Mutating a nanobody against a DUF5615 domain-containing protein

The site on this DUF5615 domain-containing protein posed a problem of mixed chemistry. Its helices carried leucines and alanines alongside aspartates, a glutamine and an arginine, so a binder had to cover greasy surface without stranding polar groups away from water or a partner. Every structure and binding effect described here was computed rather than measured.

Target sequence: MTYKFLIDECLWPGLVRLARDAGYPESTCVRDRGWSGTPDYRLIRHALAEDFTLVTHNAVDFRGPLGGPLGGLHTKEPIHAGLVCLVCLVSDLPMTPARQLDLFGLALQELATLPDLINQALEVIEDAAGGVTIERYAIPQ

Starting nanobody: QLQLVESGGGLVQAGGSMRLSCAASRNIIIYSVGWHRQAPGKQRELVAKIFISRITYADSVKGRFTISRDNTKNTVYLQMNSLKVEDTAVYYCAAGLISRSEYYWGQGTQVTVSS

This is the structural model for those sequences.
């Protein structure tokens, strides 16, 4: 299976180039598809219809609060192409494009070892000390 | 399988410059790629590494060496300036995926800095 990433509008659109250069040429972003401002409940329908693996740093609406019980839109779908969450706890400021590229690059390394991300979430989390952890789990459980 | 081929090594006088190249057999954009060196009787040591936007240098080469990459050519470079006799070593290119603990190594290229 070949991944198709959909880069959420909260992230820098330049992540699309990294995805395409890494071997995923059908990857795109919300802005390029004309979906800017689309509410999350409608965005997930686009992702399901075209089998996009959604990449976001604002995952609460899709999997629930970080560290809390699973919830949100991806938990309500029997089959989906997966969710990638890039989480940076180092600063209260938005992630720089360079930081987004680094975290997404780590996600791509992990994803390259997997056959697919069907019904799973992959979280790449940079903690306040700058350490990075990668967590993968089923969604829904 | 990933193959790495180093080139550009040789003899150079102290204070001189040299550029090493590491050509990969396939796309390495998601790899952590680096240069290591081993002098006679010493352990192999990291010189520089690059992953996406992150670059790390050994303290001994900081300010003198520059690592860079050209993803269209699947090639990583090490520009070595202000060379010292202490930089004499076999230089190895290495690439790895952290999640798999798999590292691929080139055969190495000799760099000799004469006084």
């Amino acid at each position: 299976m070949t991944y198709k990433f959909l880069i959420d509008e909260c992230l820098w659109p330049g992540l699309v180039r990294l995805a395409r250069d890494a071997g995923y040429p059908e990857s795109t972003c919300v802005r390029d598809r004309g979906w800017s401002g689309t509410p999350d409940y409608r965005l997930i329908r686009h992702a399901l219809a075209e089998d996009f693996t959604l990449v976001t740093h604002n995952a609460v609406d899709f999997r629930g609060p970080l560290g809390g019980p699973l919830g949100g839109l991806h938990t309500k779908e029997p089959i989906h192409a997966g969710l990638v969450c890039l989480v940076c706890l180092v600063s209260d400021l938005p992630m720089t494009p360079a930081r987004q590229l680094d975290l997404f690059g780590l996600a791509l390394q992990e994803l390259a070892t997997l056959p697919d991300l069907i019904n799973q979430a992959l979280e790449v989390i940079e903690d306040a000390a700058g350490g990075v952890t990668i967590e993968r789990y089923a969604i829904p459980q | 399988q990933l193959q790495l081929v180093e080139s550009g090594g040789g003899l150079v006088q102290a204070g001189g410059s040299m550029r090493l190249s590491c050509a990969a057999s396939r796309n390495i954009i998601i790899y952590s790629v680096g240069w290591h060196r081993q002098a006679p009787g010493k352990q192999r040591e990291l010189v520089a590494k690059i992953f996406i936007s992150r670059i790390t240098y050994a303290d001994s080469v900081k300010g003198r060496f520059t690592i860079s990459r050209d993803n269209t050519k699947n090639t990583v470079y090490l520009q070595m300036n202000s060379l010292k006799v202490e930089d004499t070593a076999v230089y190895y290119c290495a690439a790895g995926l952290i999640s798999r603990s798999e590292y691929y190594w080139g055969q190495g290229t000799q760099v000799t800095v004469s006084s």

Numbering runs sequentially along each chain, with no antibody scheme. In the starting model, CDR1 laid Ile29 against target Leu18, Asp21 and Ala22, and Ile30 against Leu108 and Gln109. CDR2 placed Phe51 and Ile52 around target Gly105, while its Ser53 and Arg54 engaged target Asp102. From CDR3, Leu97 met target Gln109 and Arg100 met Thr113. Each mutant was built on and compared with the best design so far, called the parent.

The first mutation was S32D, and predicted binding improved over the parent. Binder residue 32 only grazed target Gln109 as either serine or aspartate, so the contacts did not explain the gain. Asp32 was carried forward.

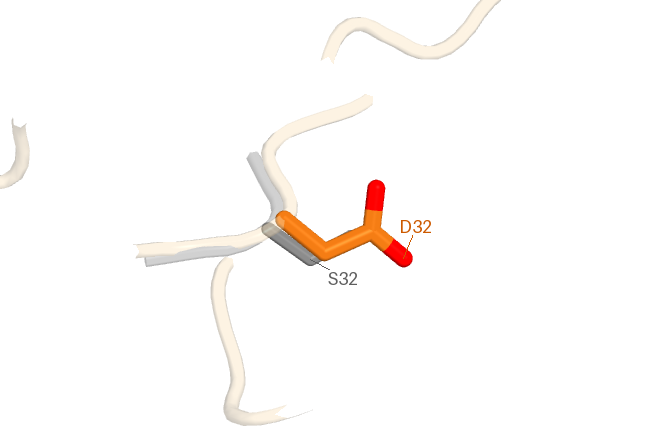
The S32D site, with no target residue near enough to draw; close-ups show old side chains in gray, new ones in orange and target residues in blue. Each close-up shows one of several predicted models, with close polar atoms joined by dashes; the text follows the consensus of the predictions, so the two can differ.

With F51D and S53D together, the modelled interaction was strongly disfavoured. In the parent, Phe51 lay on target Gly105, Leu106 and Gln109, and Ser53 hydrogen-bonded to Asp102 and the Ala98 backbone. The mutant could not be placed reliably. Losing the ring and bringing carboxylates toward target Asp102 were both plausible causes, but they were not separated.

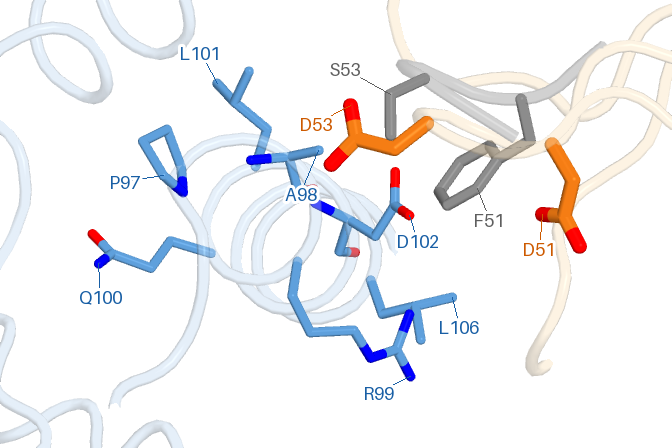
F51D and S53D laid onto the parent's pose, with target Ala98, Arg99, Asp102 and Leu106 among the residues drawn.

A mutant carrying I29F was predicted to underperform the parent. Phe29 kept target Leu18 and Asp21 but gave up Ala22, which binder Ile30 picked up. Over in CDR2, Ser53 lost its hydrogen bond to target Ala98 and its backbone bond to Asp102, suggesting that the larger ring shifted how the nanobody sat.

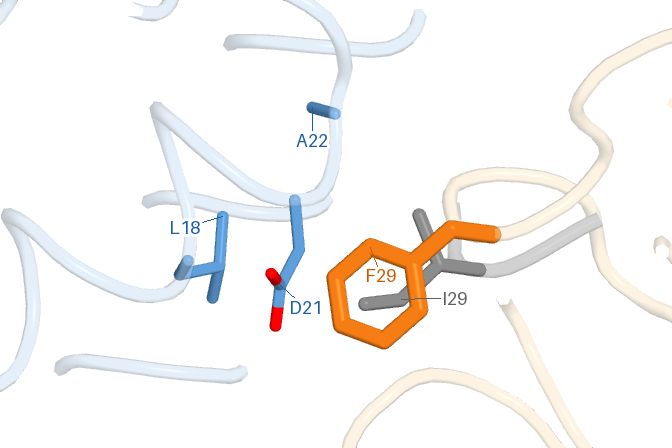
I29F beside target Leu18, Asp21 and Ala22.

With N27H and I30Y present, the binder's computed hold loosened sharply. Asn27 had hydrogen-bonded to the backbone of target Asp21, and Ile30 had rested on Leu108 and Gln109. No trustworthy pose emerged for the mutant. The added rings may have crowded CDR1 against the helices, though neither could be blamed individually.

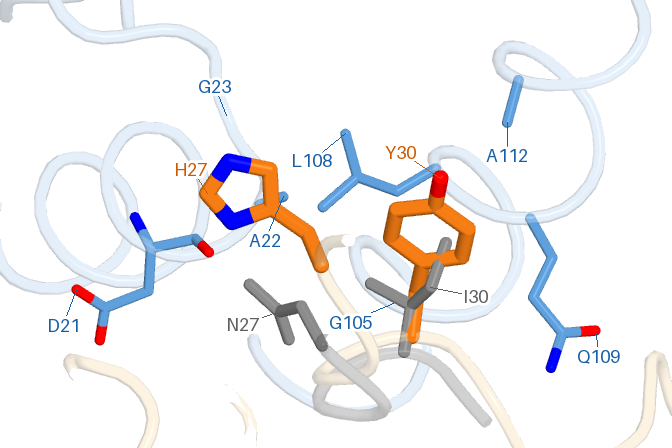
N27H and I30Y near target Asp21, Ala22, Leu108 and Gln109.

For I29M, the prediction was weaker binding than the parent's. Like phenylalanine, methionine retained target Leu18 and Asp21 and lost Ala22. Being hydrophobic was apparently not enough at this CDR1 position, where the short, branched shape of isoleucine seemed to fit better.

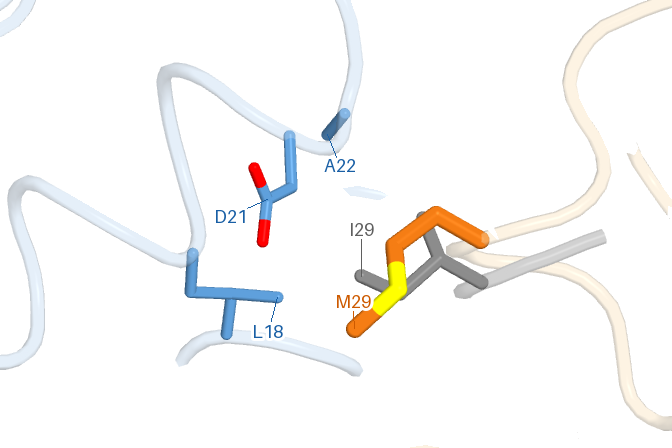
I29M with target Leu18, Asp21 and Ala22.

In the Y31V and L97Y double mutant, interaction with the target was predicted to be disfavoured. Residue 31 in CDR1 still only brushed target Gln109, and Tyr97 leaned on that glutamine as leucine had. Binder Ser99 even gained a backbone hydrogen bond to it, so the contacts offered no clear reason for the decline.

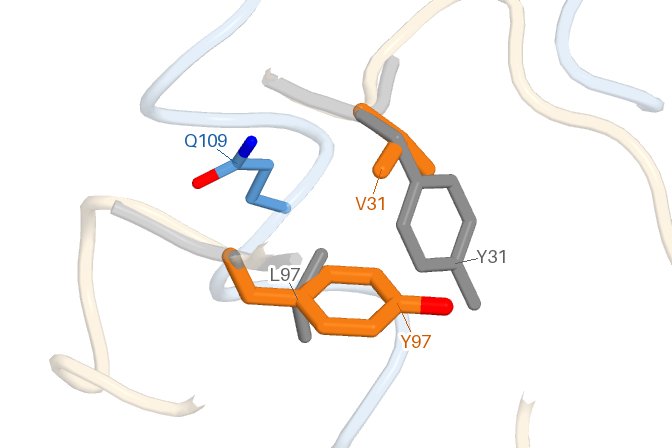
Y31V and L97Y around target Gln109.

Carrying I30L and S53R, the binder was expected to fall far short of the parent. Its placement became uncertain, leaving no new contacts to read. Leucine moved the branch point of a side chain that had fitted against target Leu108 and Gln109, while arginine may have been too long to replace serine's close hydrogen bonding to Asp102, despite its complementary charge. Either could have been responsible.

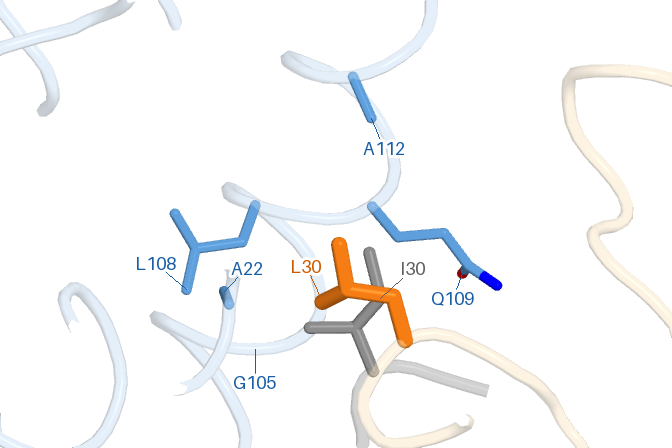
I30L among target Ala22, Gly105, Leu108, Gln109 and Ala112.

With I30W alone, the modelled grip became much looser. Trp30 preserved the contacts with target Leu108 and Gln109, including the backbone hydrogen bond, and also reached Ala22 and Ala112. Touching more of the target therefore did not help. Strain from accommodating the indole was one possible explanation, though the contacts themselves did not show it.

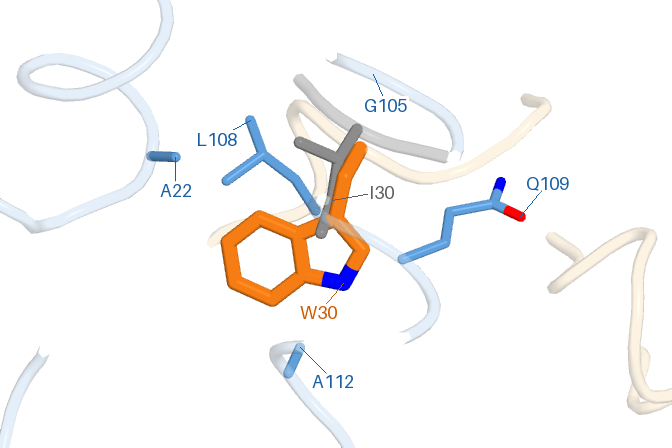
I30W with target Ala22, Gly105, Leu108, Gln109 and Ala112.

The call for D32P was greatly weakened predicted binding. Asp32 had made only glancing contact with target Gln109, yet the proline mutant had no dependable pose. Proline restricts the backbone and removes an amide hydrogen, so it may have distorted the CDR1 loop that presented Ile29 and Ile30.

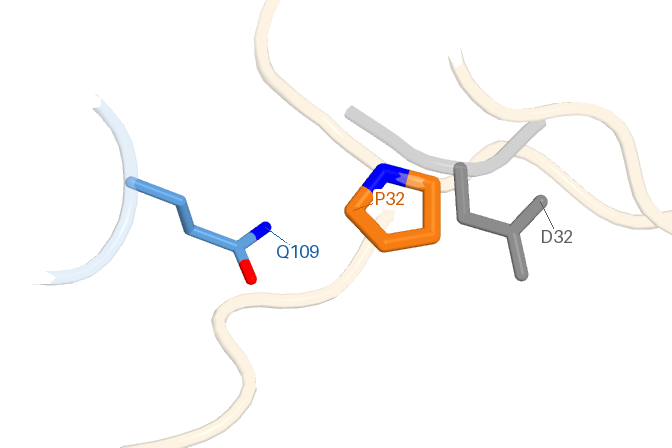
D32P and target Gln109.

Under Y31T, the computed interaction was less favourable than the parent's. Tyrosine and threonine both skimmed target Gln109, leaving no contact change to account for it. Like the earlier valine, threonine is small and beta-branched, which hinted that a ring at binder position 31 helped support the loops.

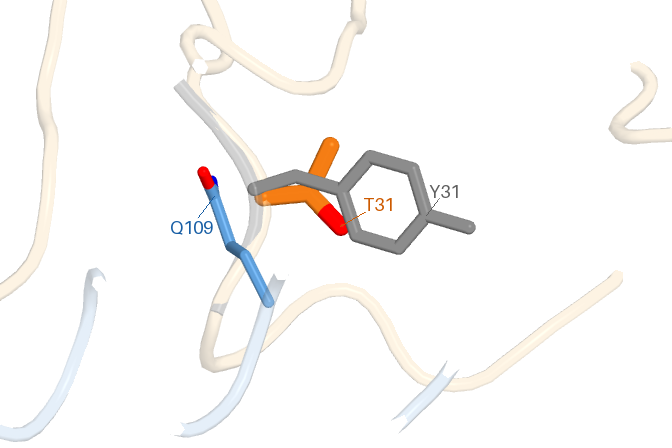
Y31T next to target Gln109.

The mutant combining I55T and G96N was predicted to trail the parent. Residue 55 in CDR2 had no consistent contact with the target in either form, and residue 96 in CDR3 stayed at the fringe of target Gln109. Any cost was presumably indirect and could not be assigned to one mutation.

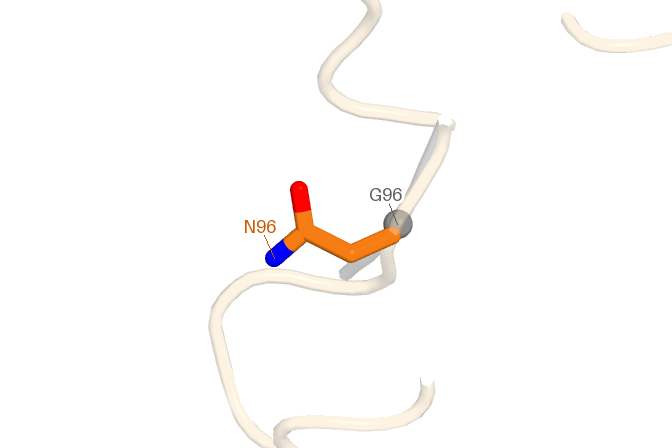
G96N, with no target residue close enough to show.

Once D32N was present, the binder's predicted hold slackened. The marginal contact with target Gln109 was unchanged. Because asparagine is nearly the shape of aspartate but neutral, the carboxylate seemed to matter, perhaps through longer-range electrostatics or interactions within the nanobody.

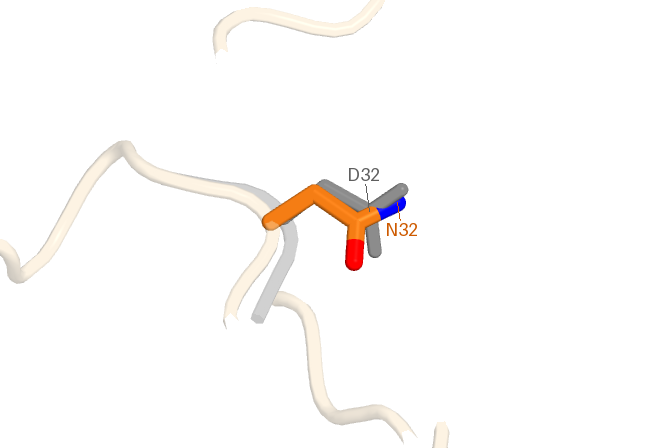
D32N, with no target residue within drawing range.

For I29D, modelled binding was far weaker than the parent's. Ile29 had covered target Leu18, Asp21 and Ala22, whereas the mutant found no convincing position. A carboxylate there would probably have to shed water against nonpolar side chains while being repelled by target Asp21.

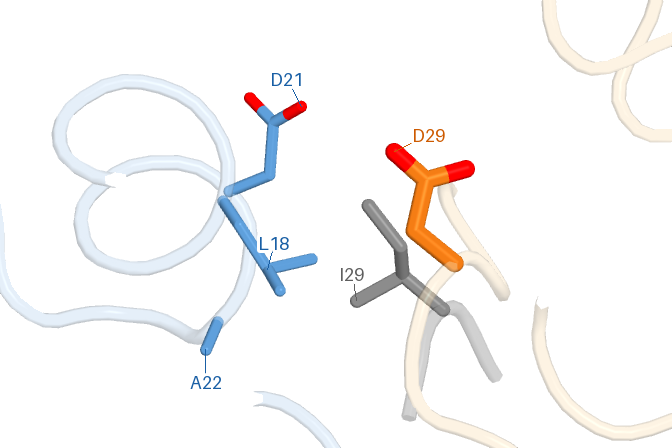
I29D alongside target Leu18, Asp21 and Ala22.

In the G96R mutant, association was computed to be disfavoured. Arginine, like glycine, hardly reached target Gln109, so the contacts gave no explanation. CDR3 may have needed glycine's small size or backbone freedom here, which would also fit the earlier mutant containing Asn96.

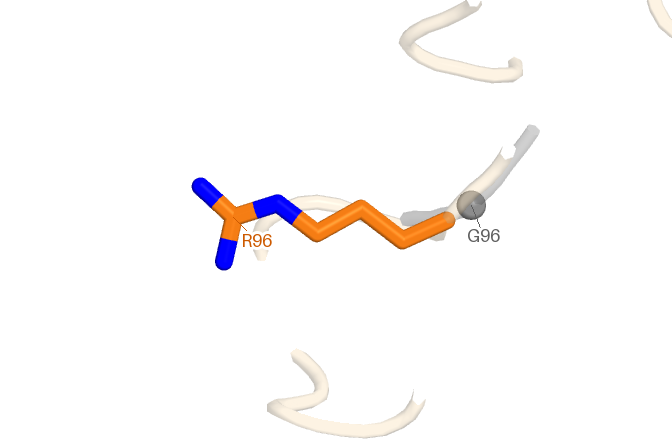
G96R, with no target residue near enough to appear.

With Y31F and L97Y included, the binder was predicted to outbind the parent. Phe31 remained peripheral to target Gln109, but Tyr97 now spread across Gln109, Ala112 and Thr113, where leucine had met only Gln109. The same tyrosine had not made those extra contacts alongside Val31, so the ring at 31 may have helped position it. Neither mutation was tried alone, and both went into the new parent.

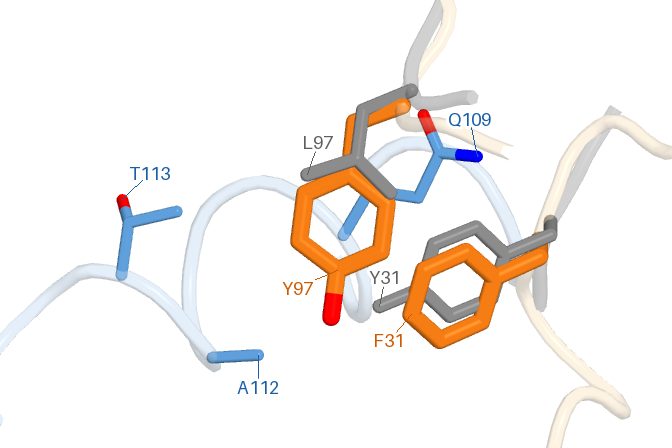
Y31F and L97Y with target Gln109, Ala112 and Thr113.

When Y97G was introduced, the modelled hold loosened greatly. Glycine kept none of tyrosine's steady contacts. Binder Ile98 also lost its contact with target Leu106 and its backbone hydrogen bond to Gln109, and binder Arg100 lost its hydrogen bond to Thr113. The side chain at 97 thus appeared to anchor this stretch of CDR3, and Tyr97 stayed.

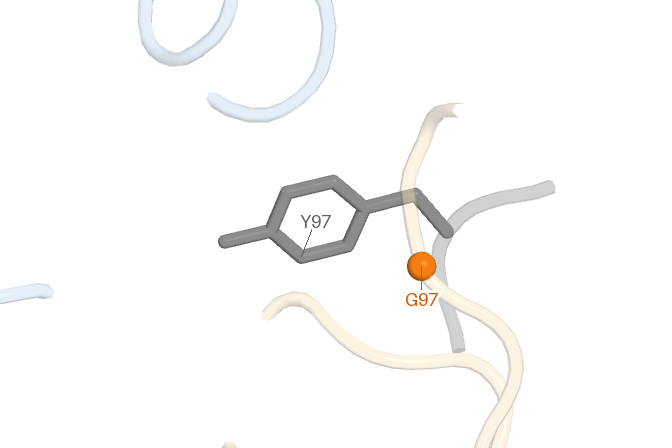
Y97G, with the parent laid onto the mutant's pose and no target residue close enough to draw.

The best design overall carried Y31F, S32D and L97Y. It was predicted to bind far better than the starting nanobody, and its interface was modelled with confidence.

Final nanobody: QLQLVESGGGLVQAGGSMRLSCAASRNIIIFDVGWHRQAPGKQRELVAKIFISRITYADSVKGRFTISRDNTKNTVYLQMNSLKVEDTAVYYCAAGYISRSEYYWGQGTQVTVSS

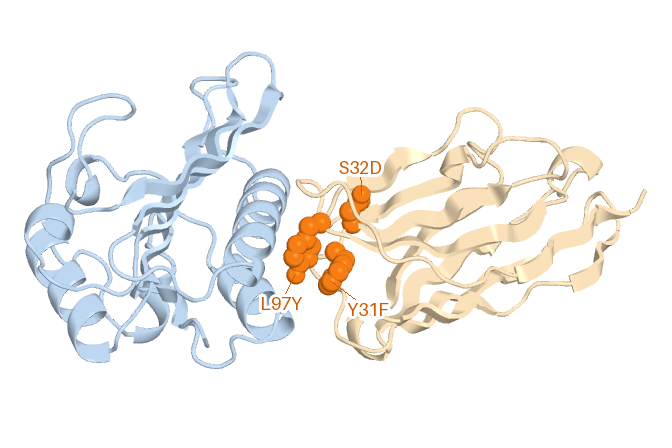
The final complex, with the target in pale blue, the binder in pale orange and side chains that differ from the start as orange spheres.

For this target, the predictions favoured closely fitted hydrophobic side chains bordered by hydrogen bonds. In CDR1, that meant Ile29 on target Leu18 and Ala22 and Ile30 on Leu108 and Gln109, with Asn27 bonding to the Asp21 backbone. In CDR2, the best model kept nonpolar Phe51 and Ile52 around target Gly105, and met Asp102 with a small hydrogen-bonding Ser53 and a salt bridge from Arg54, although none of these was tested singly. In CDR3, it placed Tyr97 across target Gln109, Ala112 and Thr113, Ile98 on Leu106, and Arg100 on Thr113.

At the binder's rim, the predictions preferred an aromatic residue at 31, aspartate at 32 and glycine at 96, even with little direct contact. They argued against longer, bulkier or acidic replacements for Ile29, large rings at 30, aspartates at 51 and 53 together, proline at 32, and removing the side chain at 97.